# Side-chain swaps on a three-helix minibinder against a GatB/YqeY domain-containing protein

## The covered surface

The surface covered by the binder is helical. A narrow strip of alanine and leucine runs along it, flanked by arginines on some sides and by aspartates and glutamates on others. It belongs to the GatB/YqeY domain-containing protein from Breoghania sp., and the sequence shown may be one domain of that protein. The binder is a 63-residue minibinder with three helices. Every structure and every outcome below was computed by a structure prediction model; nothing was measured in an assay.

Target sequence: MRTRLNAALAEAVENQDKRRAATLRLMLAAINDRADSIRTQGRDGLSTEEILEILHKMVQQREISAAEYENSGQIDLAQQERDEASIILEFLPKQLDEADTEAACQAVVDELGCKGLRDMGRTMAVLRERYEGQMDFTRASCVVKSLLH

Starting design: MEFTPRQKEMIFYGIYLAKEEMPEVDNEELKKKFYEFAEKRPERVTGNPEEMEELVKEFLEEQ

Here is the predicted structure of the unmutated complex.
Amino acid sequence: MRTRLNAALAEAVENQDKRRAATLRLMLAAINDRADSIRTQGRDGLSTEEILEILHKMVQQREISAAEYENSGQIDLAQQERDEASIILEFLPKQLDEADTEAACQAVVDELGCKGLRDMGRTMAVLRERYEGQMDFTRASCVVKSLLH
Amino acid sequence: MEFTPRQKEMIFYGIYLAKEEMPEVDNEELKKKFYEFAEKRPERVTGNPEEMEELVKEFLEEQ
């Protein structure tokens, strides 16, 4: 991921795309800060999942800010926040909506032959392996619990 | 004083920019100095990258 972001930043700078370059720098800055914090705790680098969580959080913040700007009639500022979010979304995997999430959870439960809540850990491990960065695993755990009930 | 989540992002952005200009400085020292500089000027920590670039320039001139 970081190599991909650095390449995109170099291209944005070369093309004189100031908004895109600033957004890519913001993404790298947030990732680098988390990596520094993890290293202080004795861990070695960020996982892909941790990077994607950072980027998702950044998108959510921009969506919140855009809604606030719209509510105050500042449409140009709202659009600027959405433009930044759109750039960040280019680097996130395609997100499963609620229906696709439920279908994926059902498919994994069926594939593994899971029958009860004791199978929860095994089910979630497969979901994390297959859908890293595409799924809200807090929501998915709720769906799986209802399926294994 | 606590910065908002958006302000914290912009502070990390500022540190990233300062590091590009001062790669020889220890990362933790640079973070601490920039954070202290920004805390004295919280109104300057905005969501506008150009305004943050100005703040970083002022920071670097004091270093």

In the starting model, binder helix 1 supplied most of the contacts. Its Met10, Phe12, Tyr13 and Tyr16 lay along target residues Arg25, Leu26, Leu28, Ala29 and Asp33. Around them, binder Arg6 paired with target Glu81 and Glu84, binder Glu9 with target Arg62, and binder Glu20 with target Arg25. Helix 2 added a salt bridge from Lys31 to target Asp33, and helix 3 placed Pro49 against target Ala22.

Each round below tested one or two swaps on the best design so far.

## Round 1. Tyr16 to Arg

This swap changed the middle of binder helix 1. Tyr16 had rested its ring on target Arg25, Leu28 and Ala29.

The modelled interface deteriorated, and the starting design remained the best so far. The model did not place Arg16 with confidence. A likely reason is that the swap gave up an aromatic ring and put a positive charge near the target's own Arg25.

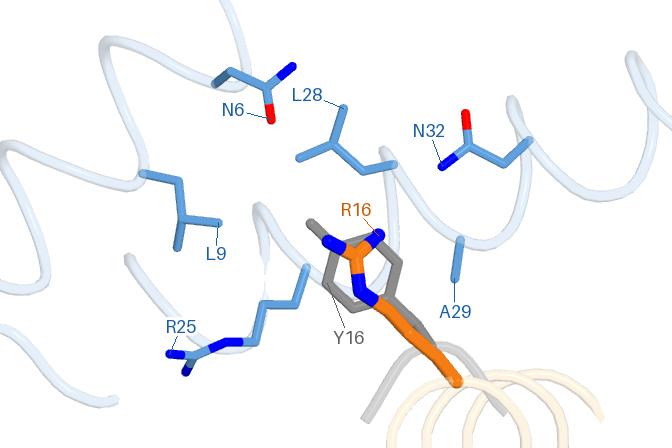
Close-up of Tyr16 to Arg with target residues Asn6, Leu9, Arg25, Leu28, Ala29 and Asn32; the old side chain is gray, the new one orange and the target's residues blue. Each close-up shows one of several predicted models, with close polar atoms joined by dashes; the text counts only contacts that most of the models share.

## Round 2. Arg6 to Trp

Arg6 sits near the start of binder helix 1. It had formed salt bridges with target Glu81 and Glu84, although target Arg62, of like charge, was also close.

Predicted affinity decreased, so the starting design was kept. Trp6 had no reliable position in the model. The loss probably reflects charge: tryptophan is neutral and cannot pair with the two glutamates.

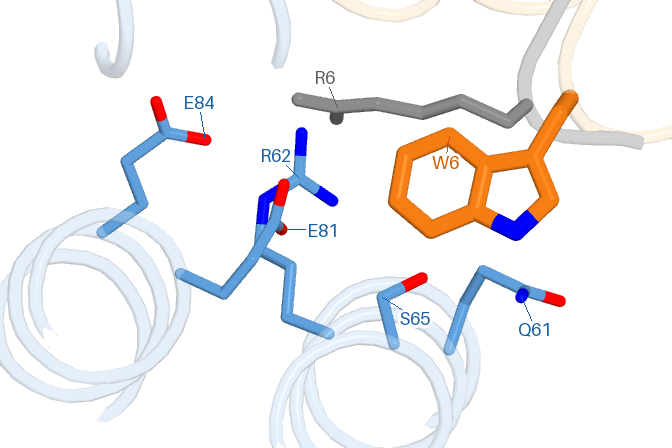
Close-up of Arg6 to Trp with target residues Gln61, Arg62, Ser65, Glu81 and Glu84.

## Round 3. Phe12 to Trp and Glu20 to Gln

Both swaps fell on binder helix 1. Phe12 had lain against target Ala29 and Asp33, while Glu20 had made a salt bridge with target Arg25.

Predicted affinity was essentially unchanged, and neither swap was carried forward. Trp12 covered Ala29, Ala30 and Asp33 and added a hydrogen bond to Asp33, whereas Gln20 held no lasting contact with the target. Contacts gained at one position may have offset the charge pair lost at the other, but the pair of swaps cannot show this.

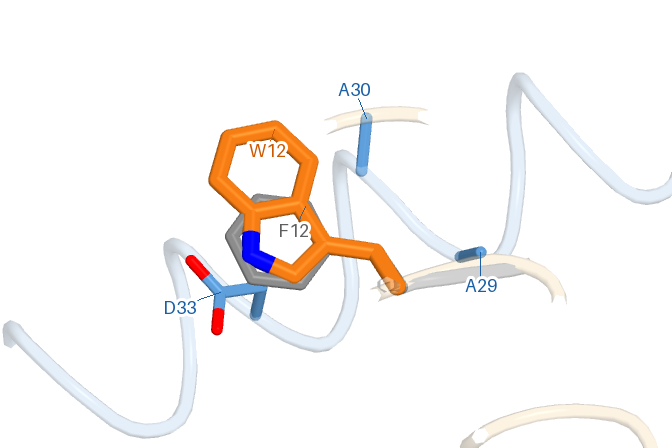
Close-up of Phe12 to Trp with target residues Ala29, Ala30 and Asp33.

## Round 4. Glu9 to Asn and Tyr16 to Phe

Glu9, on binder helix 1, had paired with target Arg62. Tyr16, two turns further along, had covered target Arg25, Leu28 and Ala29.

The modelled interface deteriorated, and the starting design still stood. Neither Asn9 nor Phe16 was placed with confidence. Asparagine has no charge to offer Arg62, which may have contributed, but the round does not separate that loss from the removal of tyrosine's hydroxyl.

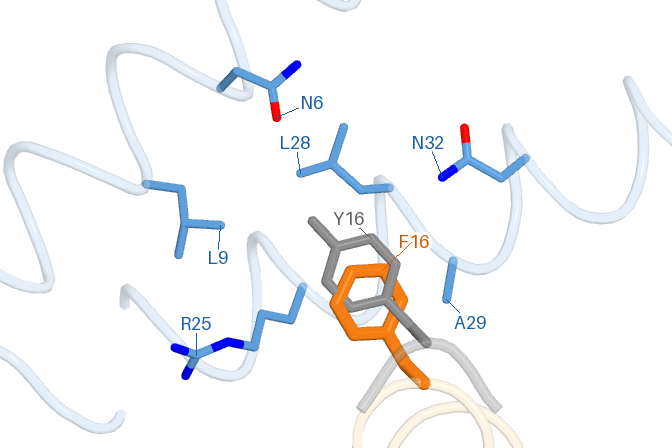
Close-up of Tyr16 to Phe with target residues Asn6, Leu9, Arg25, Leu28, Ala29 and Asn32.

## Round 5. Pro5 to Tyr and Phe12 to Leu

Pro5, at the beginning of binder helix 1, had only grazed target Gln61. Phe12 had rested on target Ala29 and Asp33.

Predicted affinity increased, and both swaps were carried forward in a new best design. Tyr5 now lay against target Lys57 and Gln61, and Leu12 kept the same two neighbors as the phenylalanine. Binder Arg6 lost its pairing with Glu81 but kept Glu84. The larger side chain at position 5 may have helped by covering more of the target, though the two swaps were not tested apart.

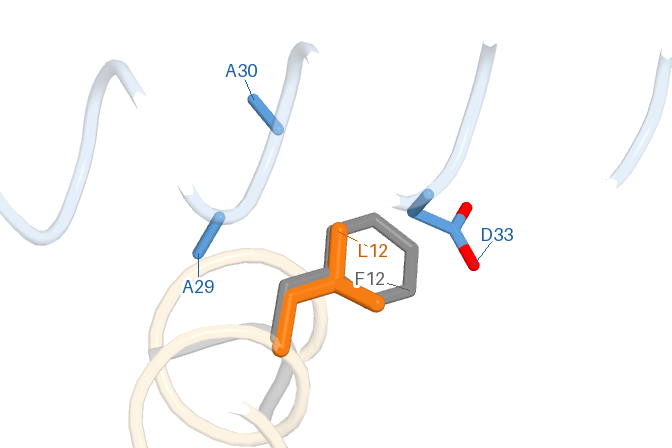
Close-up of Phe12 to Leu with target residues Ala29, Ala30 and Asp33.

## Round 6. Glu28 to Arg and Glu61 to Lys

Both swaps reversed a charge. In the best design so far, Glu28 on binder helix 2 made only slight contact with target Thr40, and Glu61 on helix 3 did not reach the target.

Predicted affinity held steady, and the best design so far was retained. Neither Arg28 nor Lys61 settled into a stable contact. With so little touching the target before or after, a small effect is unsurprising.

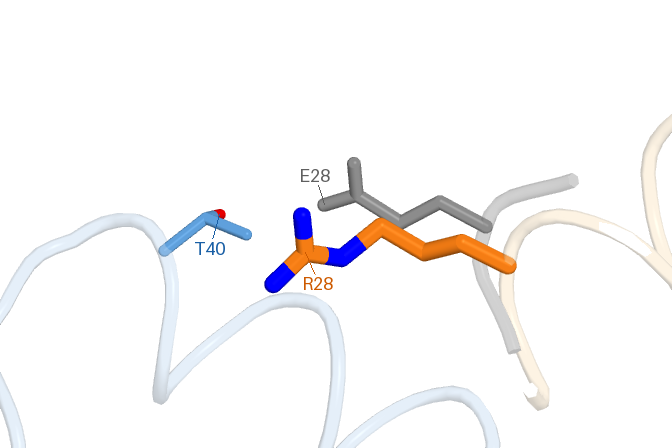
Close-up of Glu28 to Arg with target residue Thr40.

## Round 7. Tyr5 to Asp and Arg6 to Trp

These neighbors open binder helix 1. Tyr5 had covered target Lys57 and Gln61; Arg6 had paired with target Glu84, with Arg62 nearby.

The modelled interface deteriorated, and Tyr5 and Arg6 stayed. Asp5 made no lasting contact. Trp6 was placed this time, against Gln61 and Arg62, but it could not replace the salt bridge to Glu84. That missing charge pair is a plausible cause, as is the lost tyrosine.

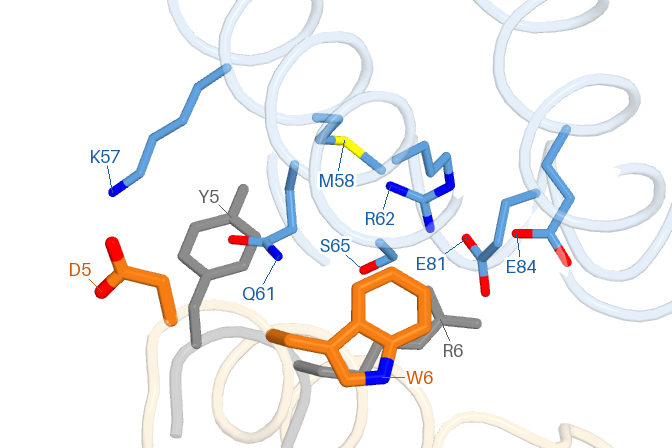
Close-up of Arg6 to Trp and Tyr5 to Asp with target residues Lys57, Met58, Gln61, Arg62, Ser65, Glu81 and Glu84.

## Round 8. Tyr5 to Trp and Tyr13 to Leu

Tyr5 had lain against target Lys57 and Gln61. Tyr13, also on binder helix 1, had covered target Arg25 and Leu26.

There was no real change in predicted affinity, and the best design so far was kept. Trp5 shifted to Gln61, Arg62 and Ser65, while Leu13 held both of its predecessor's neighbors. Elsewhere, binder Arg6 regained Glu81, and binder Tyr16 exchanged Arg25 for Asn32. The new side chains were probably close enough in hydrophobic character to do similar work.

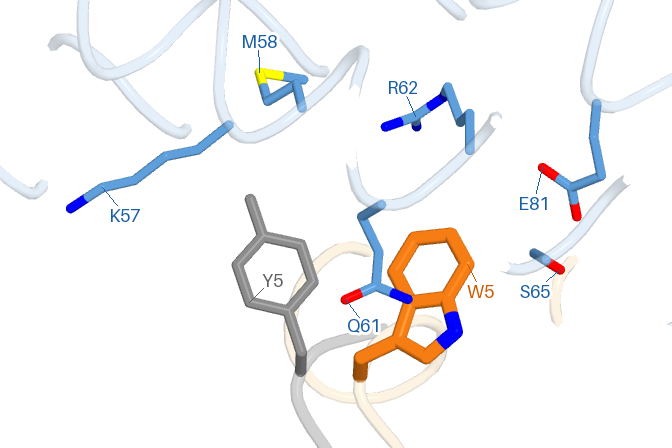
Close-up of Tyr5 to Trp with target residues Lys57, Met58, Gln61, Arg62, Ser65 and Glu81.

## Round 9. Tyr5 to Glu and Leu17 to Val

Tyr5 had again been the residue over target Lys57 and Gln61. Leu17, on the same binder helix, had only skimmed target Arg25.

The modelled interface came out level with the best design so far, which was not replaced. Glu5 made only light contact with Lys57 and Gln61, and Val17 touched Arg25 as slightly as leucine had. Meanwhile, binder Arg6 regained its salt bridge with Glu81 and binder Glu20 came to rest on Arg25. These gains may have made up for the contact lost at position 5.

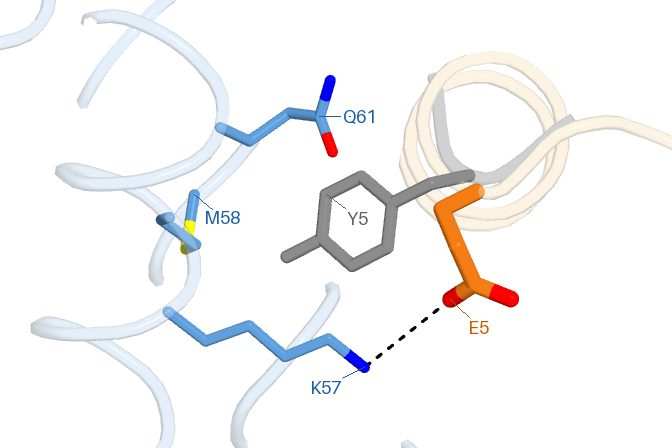
Close-up of Tyr5 to Glu with target residues Lys57, Met58 and Gln61.

## Round 10. Glu9 to Leu and Lys31 to Arg

Glu9 had paired with target Arg62 from binder helix 1, and Lys31 had paired with target Asp33 from helix 2.

Predicted affinity decreased, and both original residues were kept. Leu9 found hydrophobic company in target Leu26, Ala30 and Met58. Arg31 held Asp33 and also reached Asp36, while binder Arg6 switched its pairing from Glu84 to Glu81. Since the contacts at position 31 did not shrink, the lost partner for Arg62 is the likelier cause, but the paired test leaves this open.

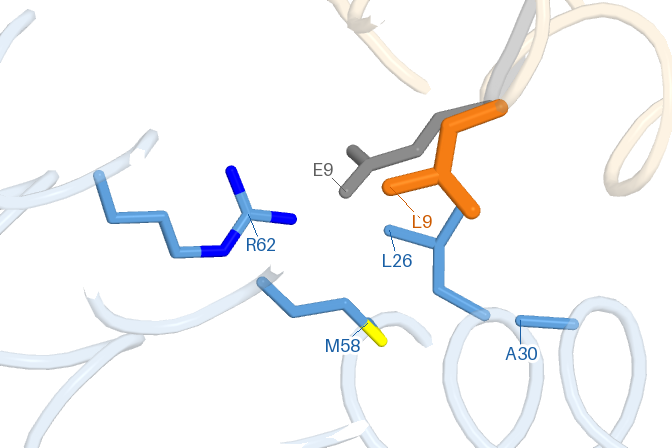
Close-up of Glu9 to Leu with target residues Leu26, Ala30, Met58 and Arg62.

## Round 11. Arg6 to Lys and Leu17 to Phe

Arg6 had paired with target Glu84 and sat near Arg62. Leu17 had made slight contact with target Arg25.

The modelled interface deteriorated, leaving the best design so far in place. Lys6 kept the positive charge but paired with Glu81 instead of Glu84, and Phe17 had no stable contact. The contacts do not settle which swap was responsible.

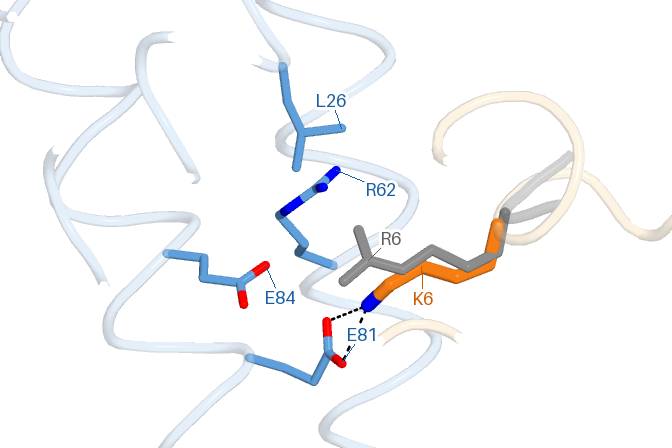
Close-up of Arg6 to Lys with target residues Leu26, Arg62, Glu81 and Glu84.

## Round 12. Asn27 to Tyr

This single swap was at the start of binder helix 2, where Asn27 had barely met target Asp36.

Predicted affinity increased by a large margin, and Tyr27 was carried forward into a new best design. Tyr27 lay against target Asp33 and Asp36 and formed a hydrogen bond to Asp33. The likely reason is size combined with polarity: tyrosine covers more surface than asparagine and still has a hydroxyl to offer an acidic neighbor.

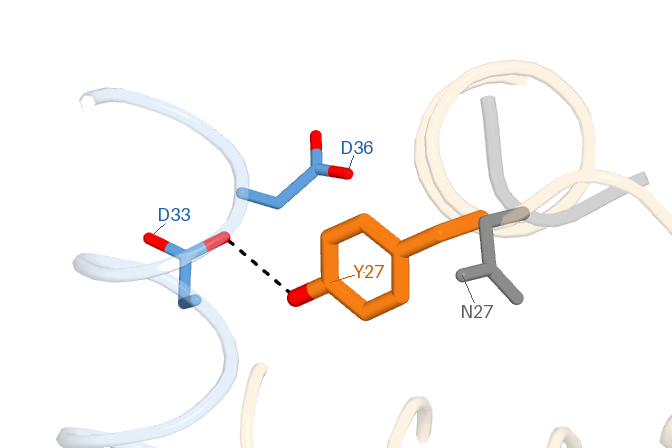
Close-up of Asn27 to Tyr with target residues Asp33 and Asp36.

## Round 13. Tyr35 to Glu and Glu51 to Asp

Tyr35 on binder helix 2 and Glu51 on helix 3 both lacked stable contact with the target.

Predicted affinity stayed about where it was, and neither swap was adopted. Glu35 and Asp51 did not engage the target either. Binder Met10 lost its contact with target Leu26, a change that the swapped positions do not explain. The flat result fits two sites that lie away from the interface.

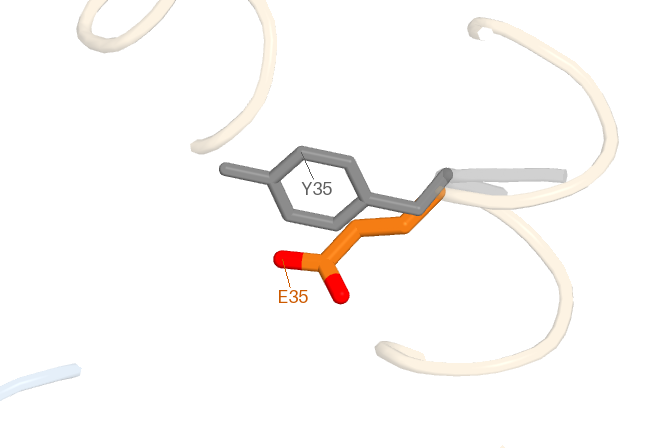
Close-up of Tyr35 to Glu, with no target residue close enough to be drawn.

## Round 14. Glu28 to Thr

By this stage, Glu28 on binder helix 2 sat near target Asp36, placing two negative charges close together.

The modelled interface neither gained nor lost appreciably, and Glu28 remained. Thr28 removed the like charge and made a hydrogen bond to Asp36. Why this brought no predicted benefit is not clear from the contacts.

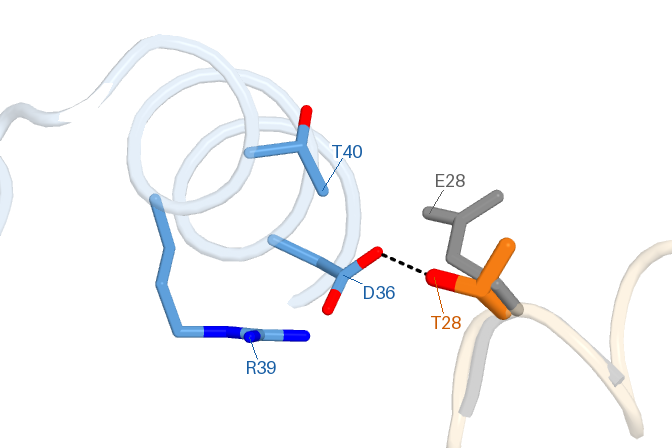
Close-up of Glu28 to Thr with target residues Asp36, Arg39 and Thr40.

## Round 15. Glu9 to Met

Here position 9 was changed alone. Glu9 had held its salt bridge with target Arg62.

Predicted affinity decreased, and Glu9 was retained. Met9 lay against target Leu26 and Met58, while binder Met10 lost Leu26 and binder Arg6 gained Glu81. Hydrophobic contact apparently did not compensate for leaving Arg62 without its acidic partner.

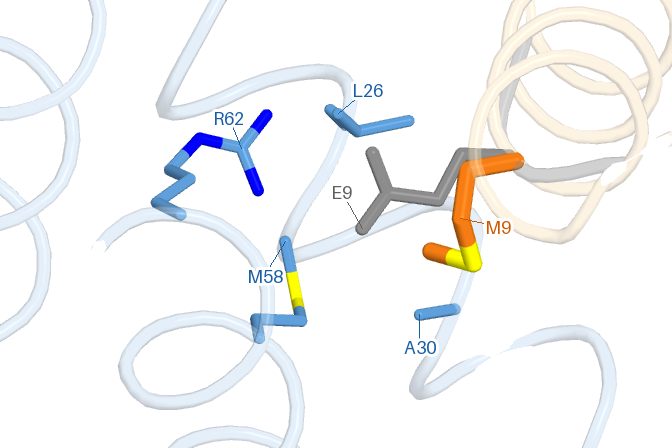
Close-up of Glu9 to Met with target residues Leu26, Ala30, Met58 and Arg62.

## Round 16. Tyr27 to Asn and Pro42 to Ser

Tyr27 had covered target Asp33 and Asp36 and hydrogen-bonded to Asp33. Pro42, in a binder loop, had no stable contact with the target.

The modelled interface deteriorated severely, and the best design so far was unchanged. Asn27 made a hydrogen bond to Asp36 but lost the broader contact, and Ser42 remained clear of the target. The smaller side chain at position 27 is the probable cause, in keeping with Round 12.

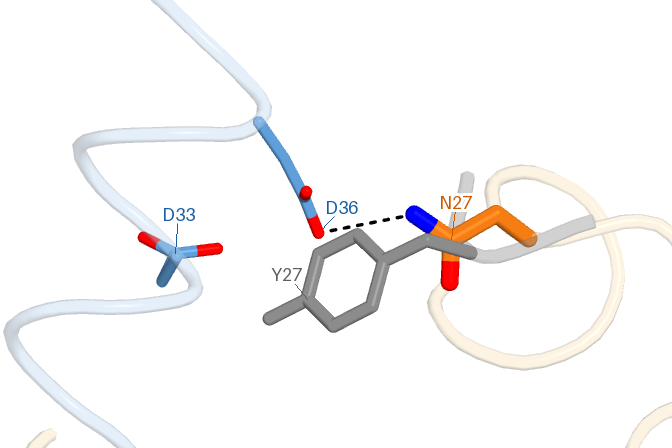
Close-up of Tyr27 to Asn with target residues Asp33 and Asp36.

## The final design

The overall best was the design from Round 12, which carries Tyr5, Leu12 and Tyr27. Its predicted affinity was far above that of the starting design, and the model was confident in its interface.

Final design: MEFTYRQKEMILYGIYLAKEEMPEVDYEELKKKFYEFAEKRPERVTGNPEEMEELVKEFLEEQ

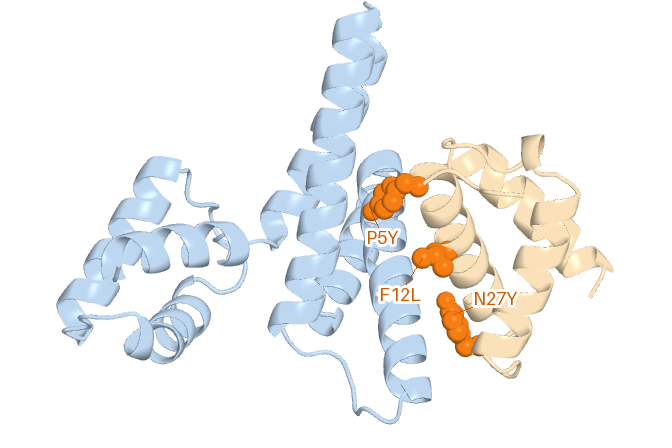
The whole final complex, with the target pale blue, the binder pale orange and the side chains that differ from the start shown as orange spheres.

## What this target wants from a binder

The predictions favor a large, polar-edged aromatic at binder position 27, beside target Asp33 and Asp36. Tyrosine there gave the largest gain, and asparagine fared far worse even when it made a hydrogen bond.

On helix 1, they favor an acid at position 9 to pair with target Arg62. Methionine alone was worse, and leucine and asparagine were also worse in paired tests. Position 6 appears to need arginine near target Glu81 and Glu84. Tryptophan failed to match it, while lysine was tested only alongside another swap and remains uncertain. Tyrosine suits position 16, over target Arg25, Leu28 and Ala29; arginine was worse there, and phenylalanine was never isolated.

Position 12 calls for a hydrophobic side chain against target Ala29 and Asp33. Leucine was part of an improved pair, and tryptophan was tolerated in another. Position 5 is less certain: tyrosine arrived with that same leucine, and tryptophan and glutamate, each in a pair, gave similar predictions. Position 13 seemed to accept leucine in place of tyrosine.

Position 28 tolerated several chemistries, and positions 35, 51 and 61 had little influence. What the predictions advise against is trading the charges at positions 6 and 9 for hydrophobic bulk, placing a positive charge at position 16, or shrinking the side chain at position 27.